The binder covered a surface of strands and adjoining loops, with one helix tryptophan, on a bacterial gamma-butyrobetaine hydroxylase-like N-terminal domain-containing protein. All structures and binding effects here were computed, not measured.

Target sequence: MAGLNPQTPVPTELKLHRKSGVLSVTFNDGKAFNFPCEFLRVYSPSAEVRGHEPGQEILQTGKKNVTITHIEPIGRYAVRLDFSDGHNTGLYSWDLLYDYGLNQETMWQDYLQRLQAASGSRETG

Starting nanobody (VHH): EVQLVESGGGLVKPGGSLRLSCAASGFTVSSRAMAWFRQAPGKEREFVSAIWTEGIRVYADSVKGRFTISRDNAKNSLYLQMNSLRAEDTAVYYCAAAEGDTGGSFPSGYVVWGQGTLVTVSS

Computed backbone of the complex, before any changes:
């Protein structure tokens, strides 16, 4: 099955921190990850961000203050996250969130490098 | 014939605790996603917490760390343990059930609602 396998850890708790702009996810293997909303937004798995093929990713800028306004289940293995900038097309599977949690620091540094290379900014404006 | 009845509301001083109960009839609490919402005077109904059939719990930012959702299958009931209560927690609290196994933060995702129980946090 695409995006899931039987050994993928499953969440036990999701906590939305609108004020601090964080989604906290605790998995049944004891790992817990704190995802800044900006991180989830700029790495949204939606085609609007990833494009339709590898290598077609669209650099997201100006997302520093984006928050998650709603969390909606999609089936039993993913959530849709509704962001304060109107983006709501990303479906975050449990295995994607786990992978993001394990690789968050590396992915964030890659994002910052891509921003610098494109002379982009996290600020609106 | 499905029904939800909340209880346990009341007057409590800031910093205090209350435990809300929601008795379900016509279905088992473990067969549907269950949630708590609240509504303060003049405000829209606000998501508080949900528990899915597989046990995943979801909490709103405003109640993180202070409230705990749980269910007791033997008593067919949903609970909300509320600690460190603040004046802004004053509201009517509603128990709700989704049609299926999961539930989000929109009230429109829930098909069964209780009548509500009033919680007042005041000196």
């Amino acid at each position: 099955m695409a995006g899931l396998n039987p050994q993928t850890p499953v969440p036990t708790e999701l906590k939305l921190h609108r004020k601090s702009g964080v989604l906290s996810v605790t998995f049944n293997d004891g790992k817990a990850f704190n995802f800044p909303c900006e991180f989830l937004r700029v790495y949204s798995p939606s085609a609007e961000v990833r494009g339709h093929e590898p290598g077609q990713e669209i650099l997201q800028t100006g997302k520093k203050n984006v928050t998650i306004t709603h969390i909606e289940p999609i089936g039993r293995y993913a959530v849709r996250l509704d962001f304060s900038d109107g983006h709501n097309t990303g479906l975050y599977s449990w295995d994607l969130l786990y992978d993001y949690g394990l690789n968050q620091e590396t992915m964030w540094q890659d994002y910052l490098q891509r921003l610098q290379a494109a002379s982009g900014s996290r600020e609106t404006g | 014939e499905v029904q939800l009845v909340e209880s346990g509301g009341g007057l409590v001083k800031p910093g205090g605790s209350l435990r809300l109960s929601c008795a379900a009839s016509g279905f088992t609490v473990s067969s549907r996603a269950m949630a708590w919402f609240r509504q303060a005077p003049g405000k829209e109904r606000e998501f508080v917490s949900a528990i899915w059939t597989e046990g995943i719990r979801v909490y709103a930012d405003s109640v993180k760390g202070r409230f705990t959702i749980s269910r007791d299958n033997a008593k067919n009931s949903l609970y909300l343990q509320m600690n460190s209560l603040r004046a802004e927690d004053t509201a009517v609290y509603y128990c709700a059930a989704a049609e299926g196994d999961t539930g989000g933060s929109f009230p429109s995702g829930y098909v069964v609602w209780g009548q509500g129980t009033l919680v007042t946090v005041s000196s």

Numbering ran sequentially along each chain, without an antibody scheme. In the binder's CDR2, Arg57 and Tyr59 paired backbone to backbone with the target strand from Thr12 to Leu16, while Trp52 and Ile56 made nonpolar contacts. Framework Asp61 rested against target His17 and Arg18. CDR3 lay along target His70 to Pro73, and its Asp101 formed a salt bridge with target Arg76.

The first design combined Trp52 to Asn with Tyr59 to Lys. Relative to the start, predicted affinity was greatly lowered. Trp52 had rested on target Pro73 and Trp94, and Tyr59 on target Glu13 and Lys15. The variant could not be placed reliably on the target. Losing a broad nonpolar ring or setting a lysine beside target Lys15 could each have been responsible.

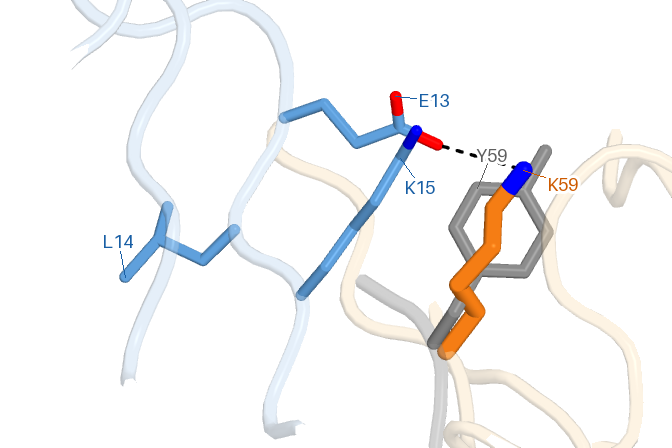
Binder Tyr59 to Lys, with the old side chain gray, the new one orange, and target Glu13, Leu14 and Lys15 blue. These views use one predicted model apiece and draw its polar contacts as dashes; some don't hold up in repeat predictions, and the text doesn't count them.

Arg57 to Lys was assessed with Ser105 to Ile; the design was predicted to fall far short of the start, and its binding position was uncertain. Arg57 had formed a salt bridge with target Glu13, and Ser105 had hydrogen-bonded to the backbone of target Ile71. Lysine kept the charge whereas isoleucine removed the hydroxyl, which made position 105 a suspect, though neither mutation was isolated.

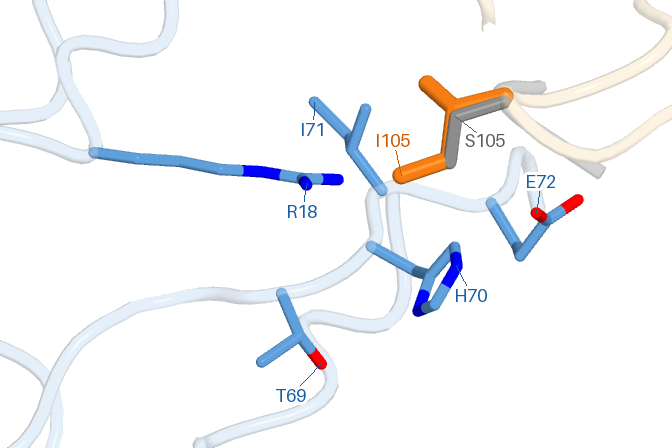
Binder Ser105 to Ile, laid onto the earlier pose beside target His70, Ile71 and Glu72.

What Gly103 to Leu and Phe106 to Pro did together was sharply reduce predicted binding. No dependable complex emerged. Gly103 had only grazed target Pro73, while Phe106 had lain against target His70 and Glu72, its backbone hydrogen-bonded to the latter. Proline lacks a backbone NH and leucine is less flexible than glycine, so either may have disturbed the loop.

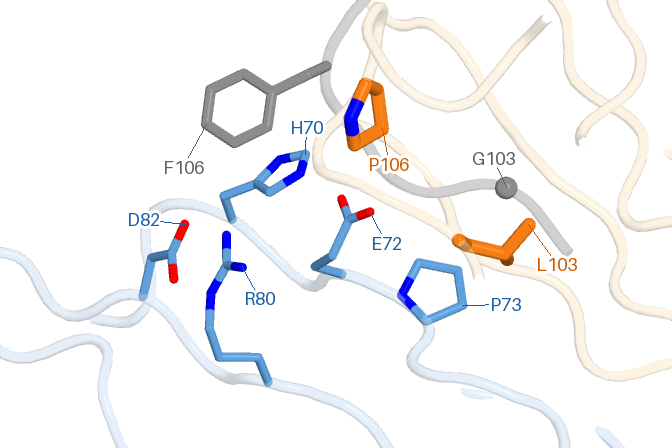
Binder Phe106 to Pro and Gly103 to Leu, with target His70, Glu72 and Pro73.

The variant pairing Thr102 to Glu with Gly103 to Leu was predicted to bind far less tightly than the start. Thr102 had sat against target Pro73, but the new contacts could not be established. A charge beside that nonpolar ring may have been costly, as may the glycine replacement shared with the previous design.

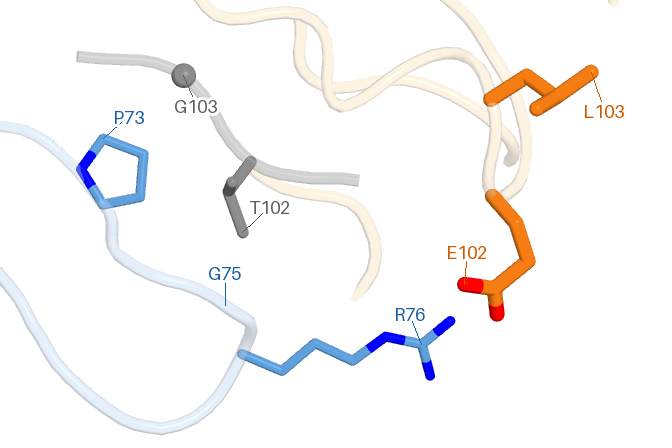
Binder Gly103 to Leu and Thr102 to Glu, overlaid on the earlier pose near target Pro73, Gly75 and Arg76.

Next came Ile56 to Gln. Computed affinity fell far below that of the start, with no trustworthy placement of the binder. Ile56 had leaned on target Pro11. Since glutamine is similar in size but polar, the result suggested that this patch needed a hydrophobic partner.

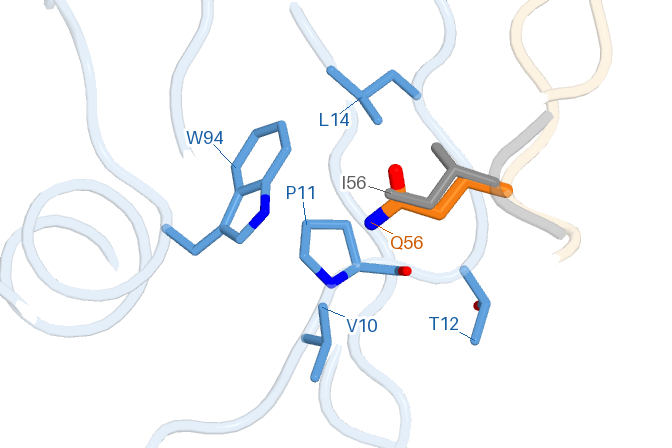
Binder Ile56 to Gln, laid onto the earlier pose near target Pro11, Leu14 and Trp94.

Val58 to Tyr and Ser105 to Tyr were assessed together; in the prediction, the design greatly underperformed the start. Val58 had lightly brushed target Leu14 and Ile71, and Ser105 had sat tight against the backbone of that same Ile71. Large rings may not have fitted so near the target strands, though there was no reliable structure to show it.

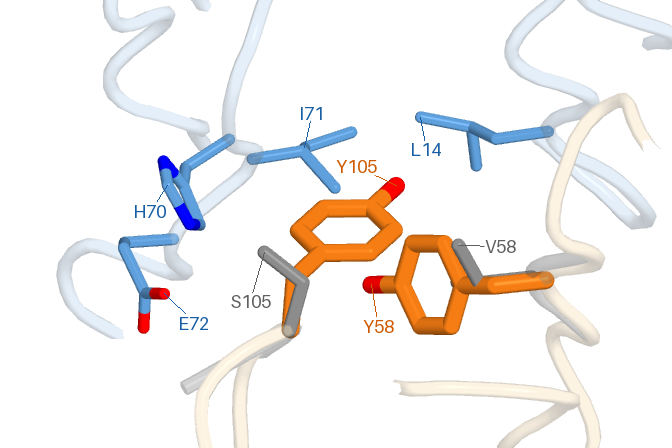
Binder Ser105 to Tyr and Val58 to Tyr, overlaid on the earlier pose with target Leu14, His70, Ile71 and Glu72.

What Phe106 to Arg did was boost predicted binding by a wide margin. Arginine kept the contacts with target His70 and Glu72 and added salt bridges to target Glu72 and Asp82, which apparently outweighed the nearby positive charge of target Arg80. Elsewhere, binder Val58 settled against target Leu14 and binder Ser105 hydrogen-bonded to target His70, while binder Arg57 lost its salt bridge. This became the best design so far.

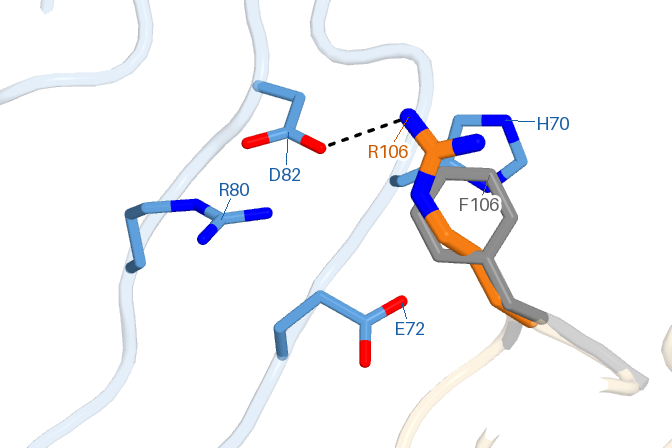
Binder Phe106 to Arg among target His70, Glu72, Arg80 and Asp82.

On that background, the Ser105 to Asn variant was expected to bind far less tightly. Asparagine hydrogen-bonded to the backbone of target Thr69 and Ile71, but gave up serine's main-chain pairing with Ile71 and its hydrogen bond to target His70. Binder Arg106 gained a bond to that histidine and stopped packing against target Glu72. The longer side chain probably pushed the loop out of its close fit.

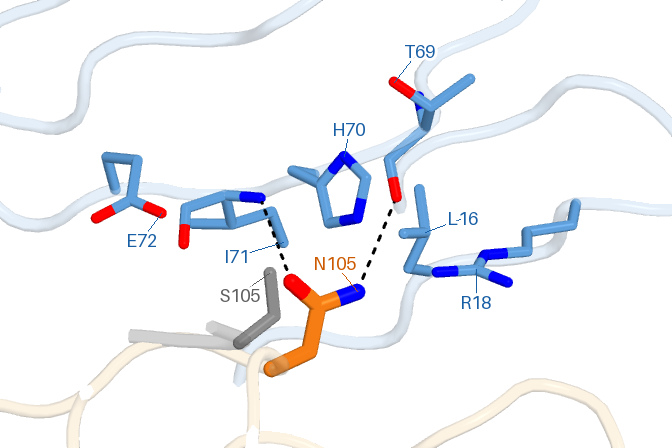
Binder Ser105 to Asn beside target Thr69, His70, Ile71 and Glu72.

Thr102 to Leu was considered next. Relative to the best design so far, modelled affinity was much lower. Leucine still touched target Pro73 and also reached Gly75, while binder Arg57 regained its salt bridge and binder Arg106 hydrogen-bonded to target His70. These added contacts did not explain the drop.

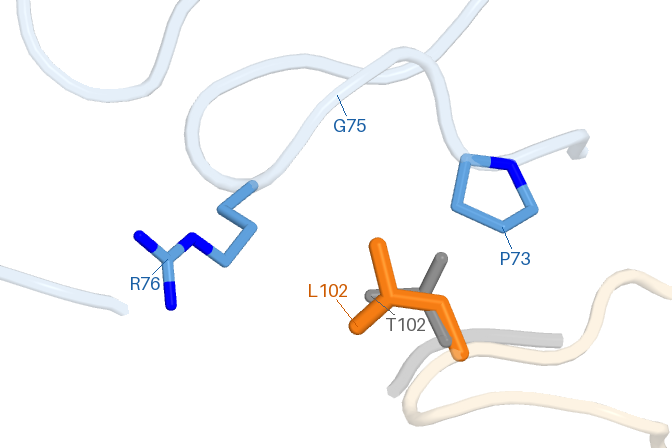
Binder Thr102 to Leu with target Pro73, Gly75 and Arg76.

Tyr59 to Val was assessed with Ser105 to Thr; the design was predicted to outperform the best so far. Valine preserved tyrosine's backbone pairing and its contacts with target Glu13 and Lys15. Threonine kept serine's hydrogen bonds and added packing against target Ile71. Binder Arg57 recovered its salt bridge, while binder Val58 eased off target Leu14. Both new residues are beta-branched and favor extended backbones, so either could have helped. Both were carried forward.

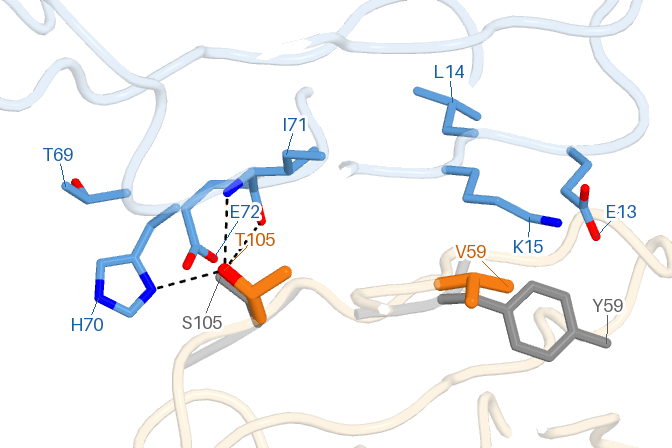
Binder Tyr59 to Val and Ser105 to Thr, with target Glu13, Lys15, His70 and Ile71.

What Ile56 to Leu and Arg57 to Ile did, basically, was leave predicted binding as it was. Ile56 by then only skimmed the target, whereas leucine pressed against target Pro11 through Leu14 and Trp94. Ile57 kept the backbone pairing but lost the packing and salt bridge with target Glu13. Binder Val58 and Thr102 gained contact with target Leu14 and Arg76, respectively, and binder Val59 left target Lys15. Gains and losses may have cancelled, and neither mutation was kept.

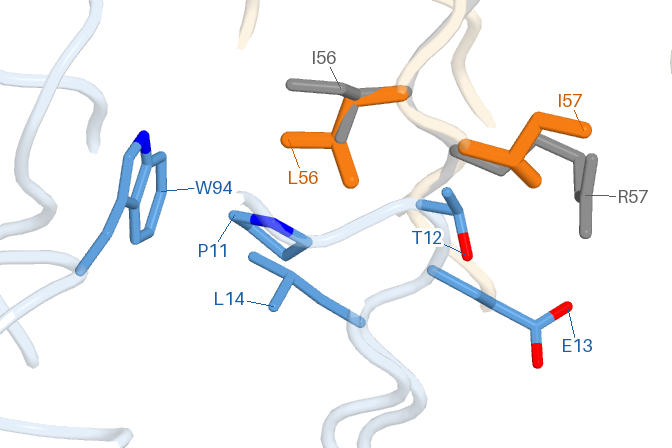
Binder Ile56 to Leu and Arg57 to Ile beside target Pro11 through Leu14 and Trp94.

The variant carrying Arg57 to Thr and Gly103 to Arg was predicted to bind far less tightly than the best design so far, and gave no credible bound arrangement. It removed the charge that had paired with target Glu13 and added bulk near target Pro73. Losing Arg57 had just been tolerated, albeit alongside another mutation, so suspicion fell tentatively on the glycine replacement.

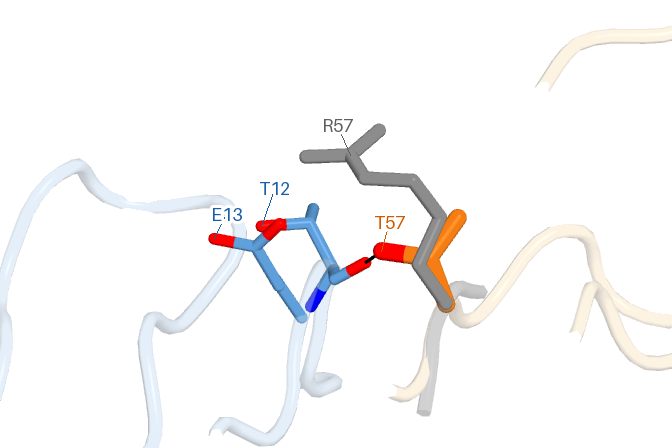
Binder Arg57 to Thr with target Thr12 and Glu13.

The next design combined Val59 to Tyr with Asp101 to Tyr. Relative to the best design so far, computed affinity was lowered. The restored Tyr59 made the same contacts as valine, and binder Val58 again met target Leu14. Tyr101 lay against target Arg76 in place of aspartate's salt bridge. That lost charge pair was a plausible cause, although the reversal at position 59 could have contributed.

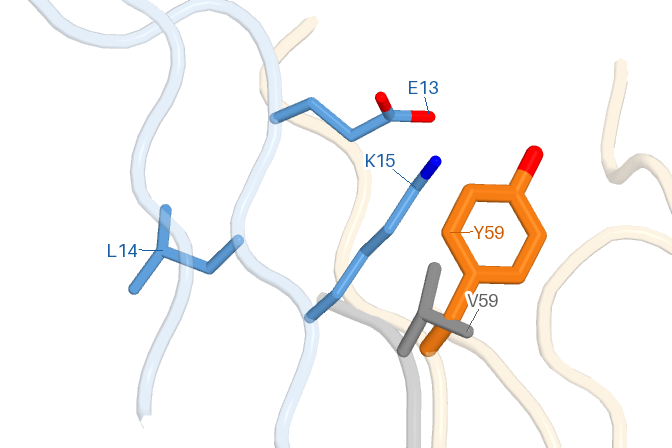
Binder Val59 to Tyr beside target Glu13, Leu14 and Lys15.

Val59 to Ala and Thr105 to Ala were assessed together; predicted binding trailed the best design so far by a long way, and the complex was too uncertain to read. Val59 had covered target Glu13 and Lys15, and Thr105 had hydrogen-bonded to target His70 and Ile71. Alanine offers little packing surface, no hydroxyl and a weaker strand preference, any of which might have mattered.

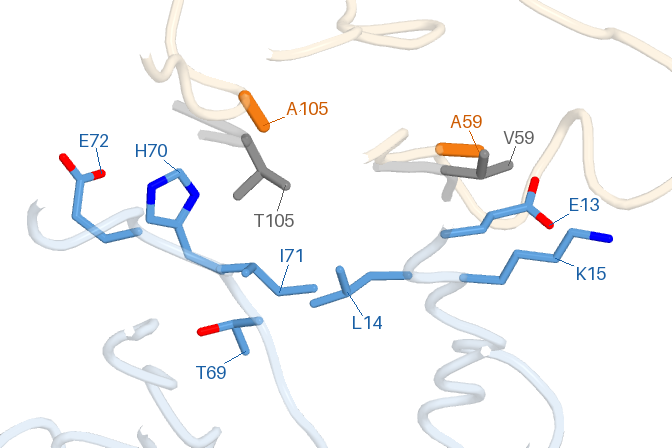
Binder Val59 to Ala and Thr105 to Ala, with target Glu13, Lys15, His70 and Ile71.

What Glu54 to Ser and Val58 to Ile did was improve predicted binding over the best design so far. Ser54 gave up glutamate's salt bridge with target Arg76 and made no lasting contact, while Ile58 rested on target Ile71, which valine had only brushed. Binder Trp52 and Thr102 now lay against target Arg76, and binder Ile56 reached target Trp94. Closer packing seemed to repay the lost charge pair, though the credit could not be divided. Both mutations were kept.

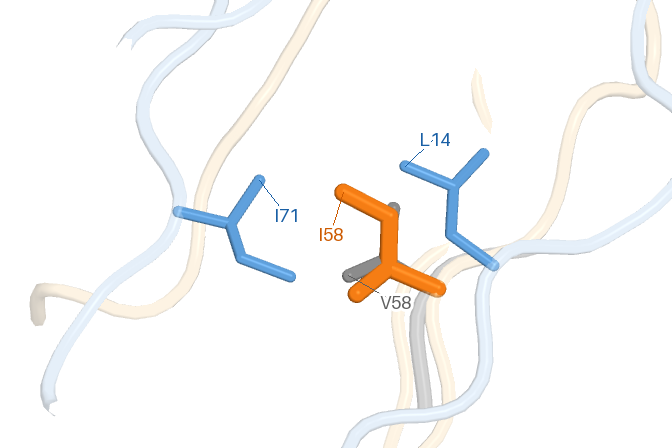
Binder Val58 to Ile with target Leu14 and Ile71.

That design was the best overall, with predicted binding far above the start. It carried Glu54 to Ser, Val58 to Ile, Tyr59 to Val, Ser105 to Thr and Phe106 to Arg.

Final sequence: EVQLVESGGGLVKPGGSLRLSCAASGFTVSSRAMAWFRQAPGKEREFVSAIWTSGIRIVADSVKGRFTISRDNAKNSLYLQMNSLRAEDTAVYYCAAAEGDTGGTRPSGYVVWGQGTLVTVSS

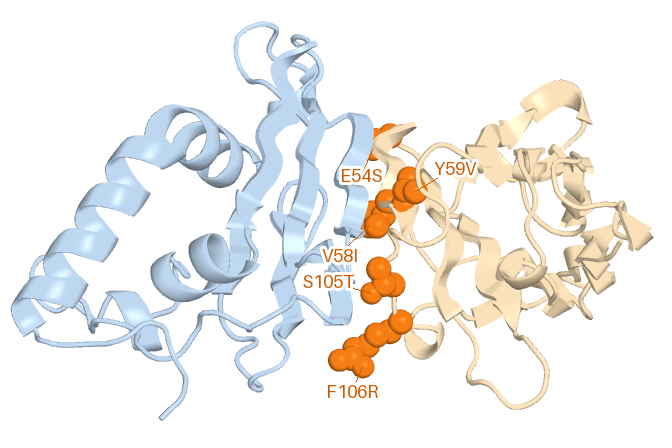
The whole final complex, with the target pale blue, the binder pale orange, and side chains that differ from the start as orange spheres.

The predictions favored a binder that paired its backbone with the target's strands, through positions 57, 59 and 61 along target Thr12 to Leu16 and position 105 at target Ile71. The clearest side-chain preference was arginine at binder 106, facing target Glu72 and Asp82. Binder 105 suited a small hydroxyl residue, and 56, 58 and 59 suited branched hydrophobic ones, although much of that evidence came from paired mutations. The best design also kept Trp52 against target Pro73 and Trp94, with Arg57 and Asp101 opposite target Glu13 and Arg76, respectively.

On the binder, the predictions disfavored glutamine at 56, leucine at 102 and asparagine at 105, each tested alone. Less directly, they argued against replacing Gly103, placing proline at 106, putting bulky residues at 105, or trimming 59 and 105 together to alanine.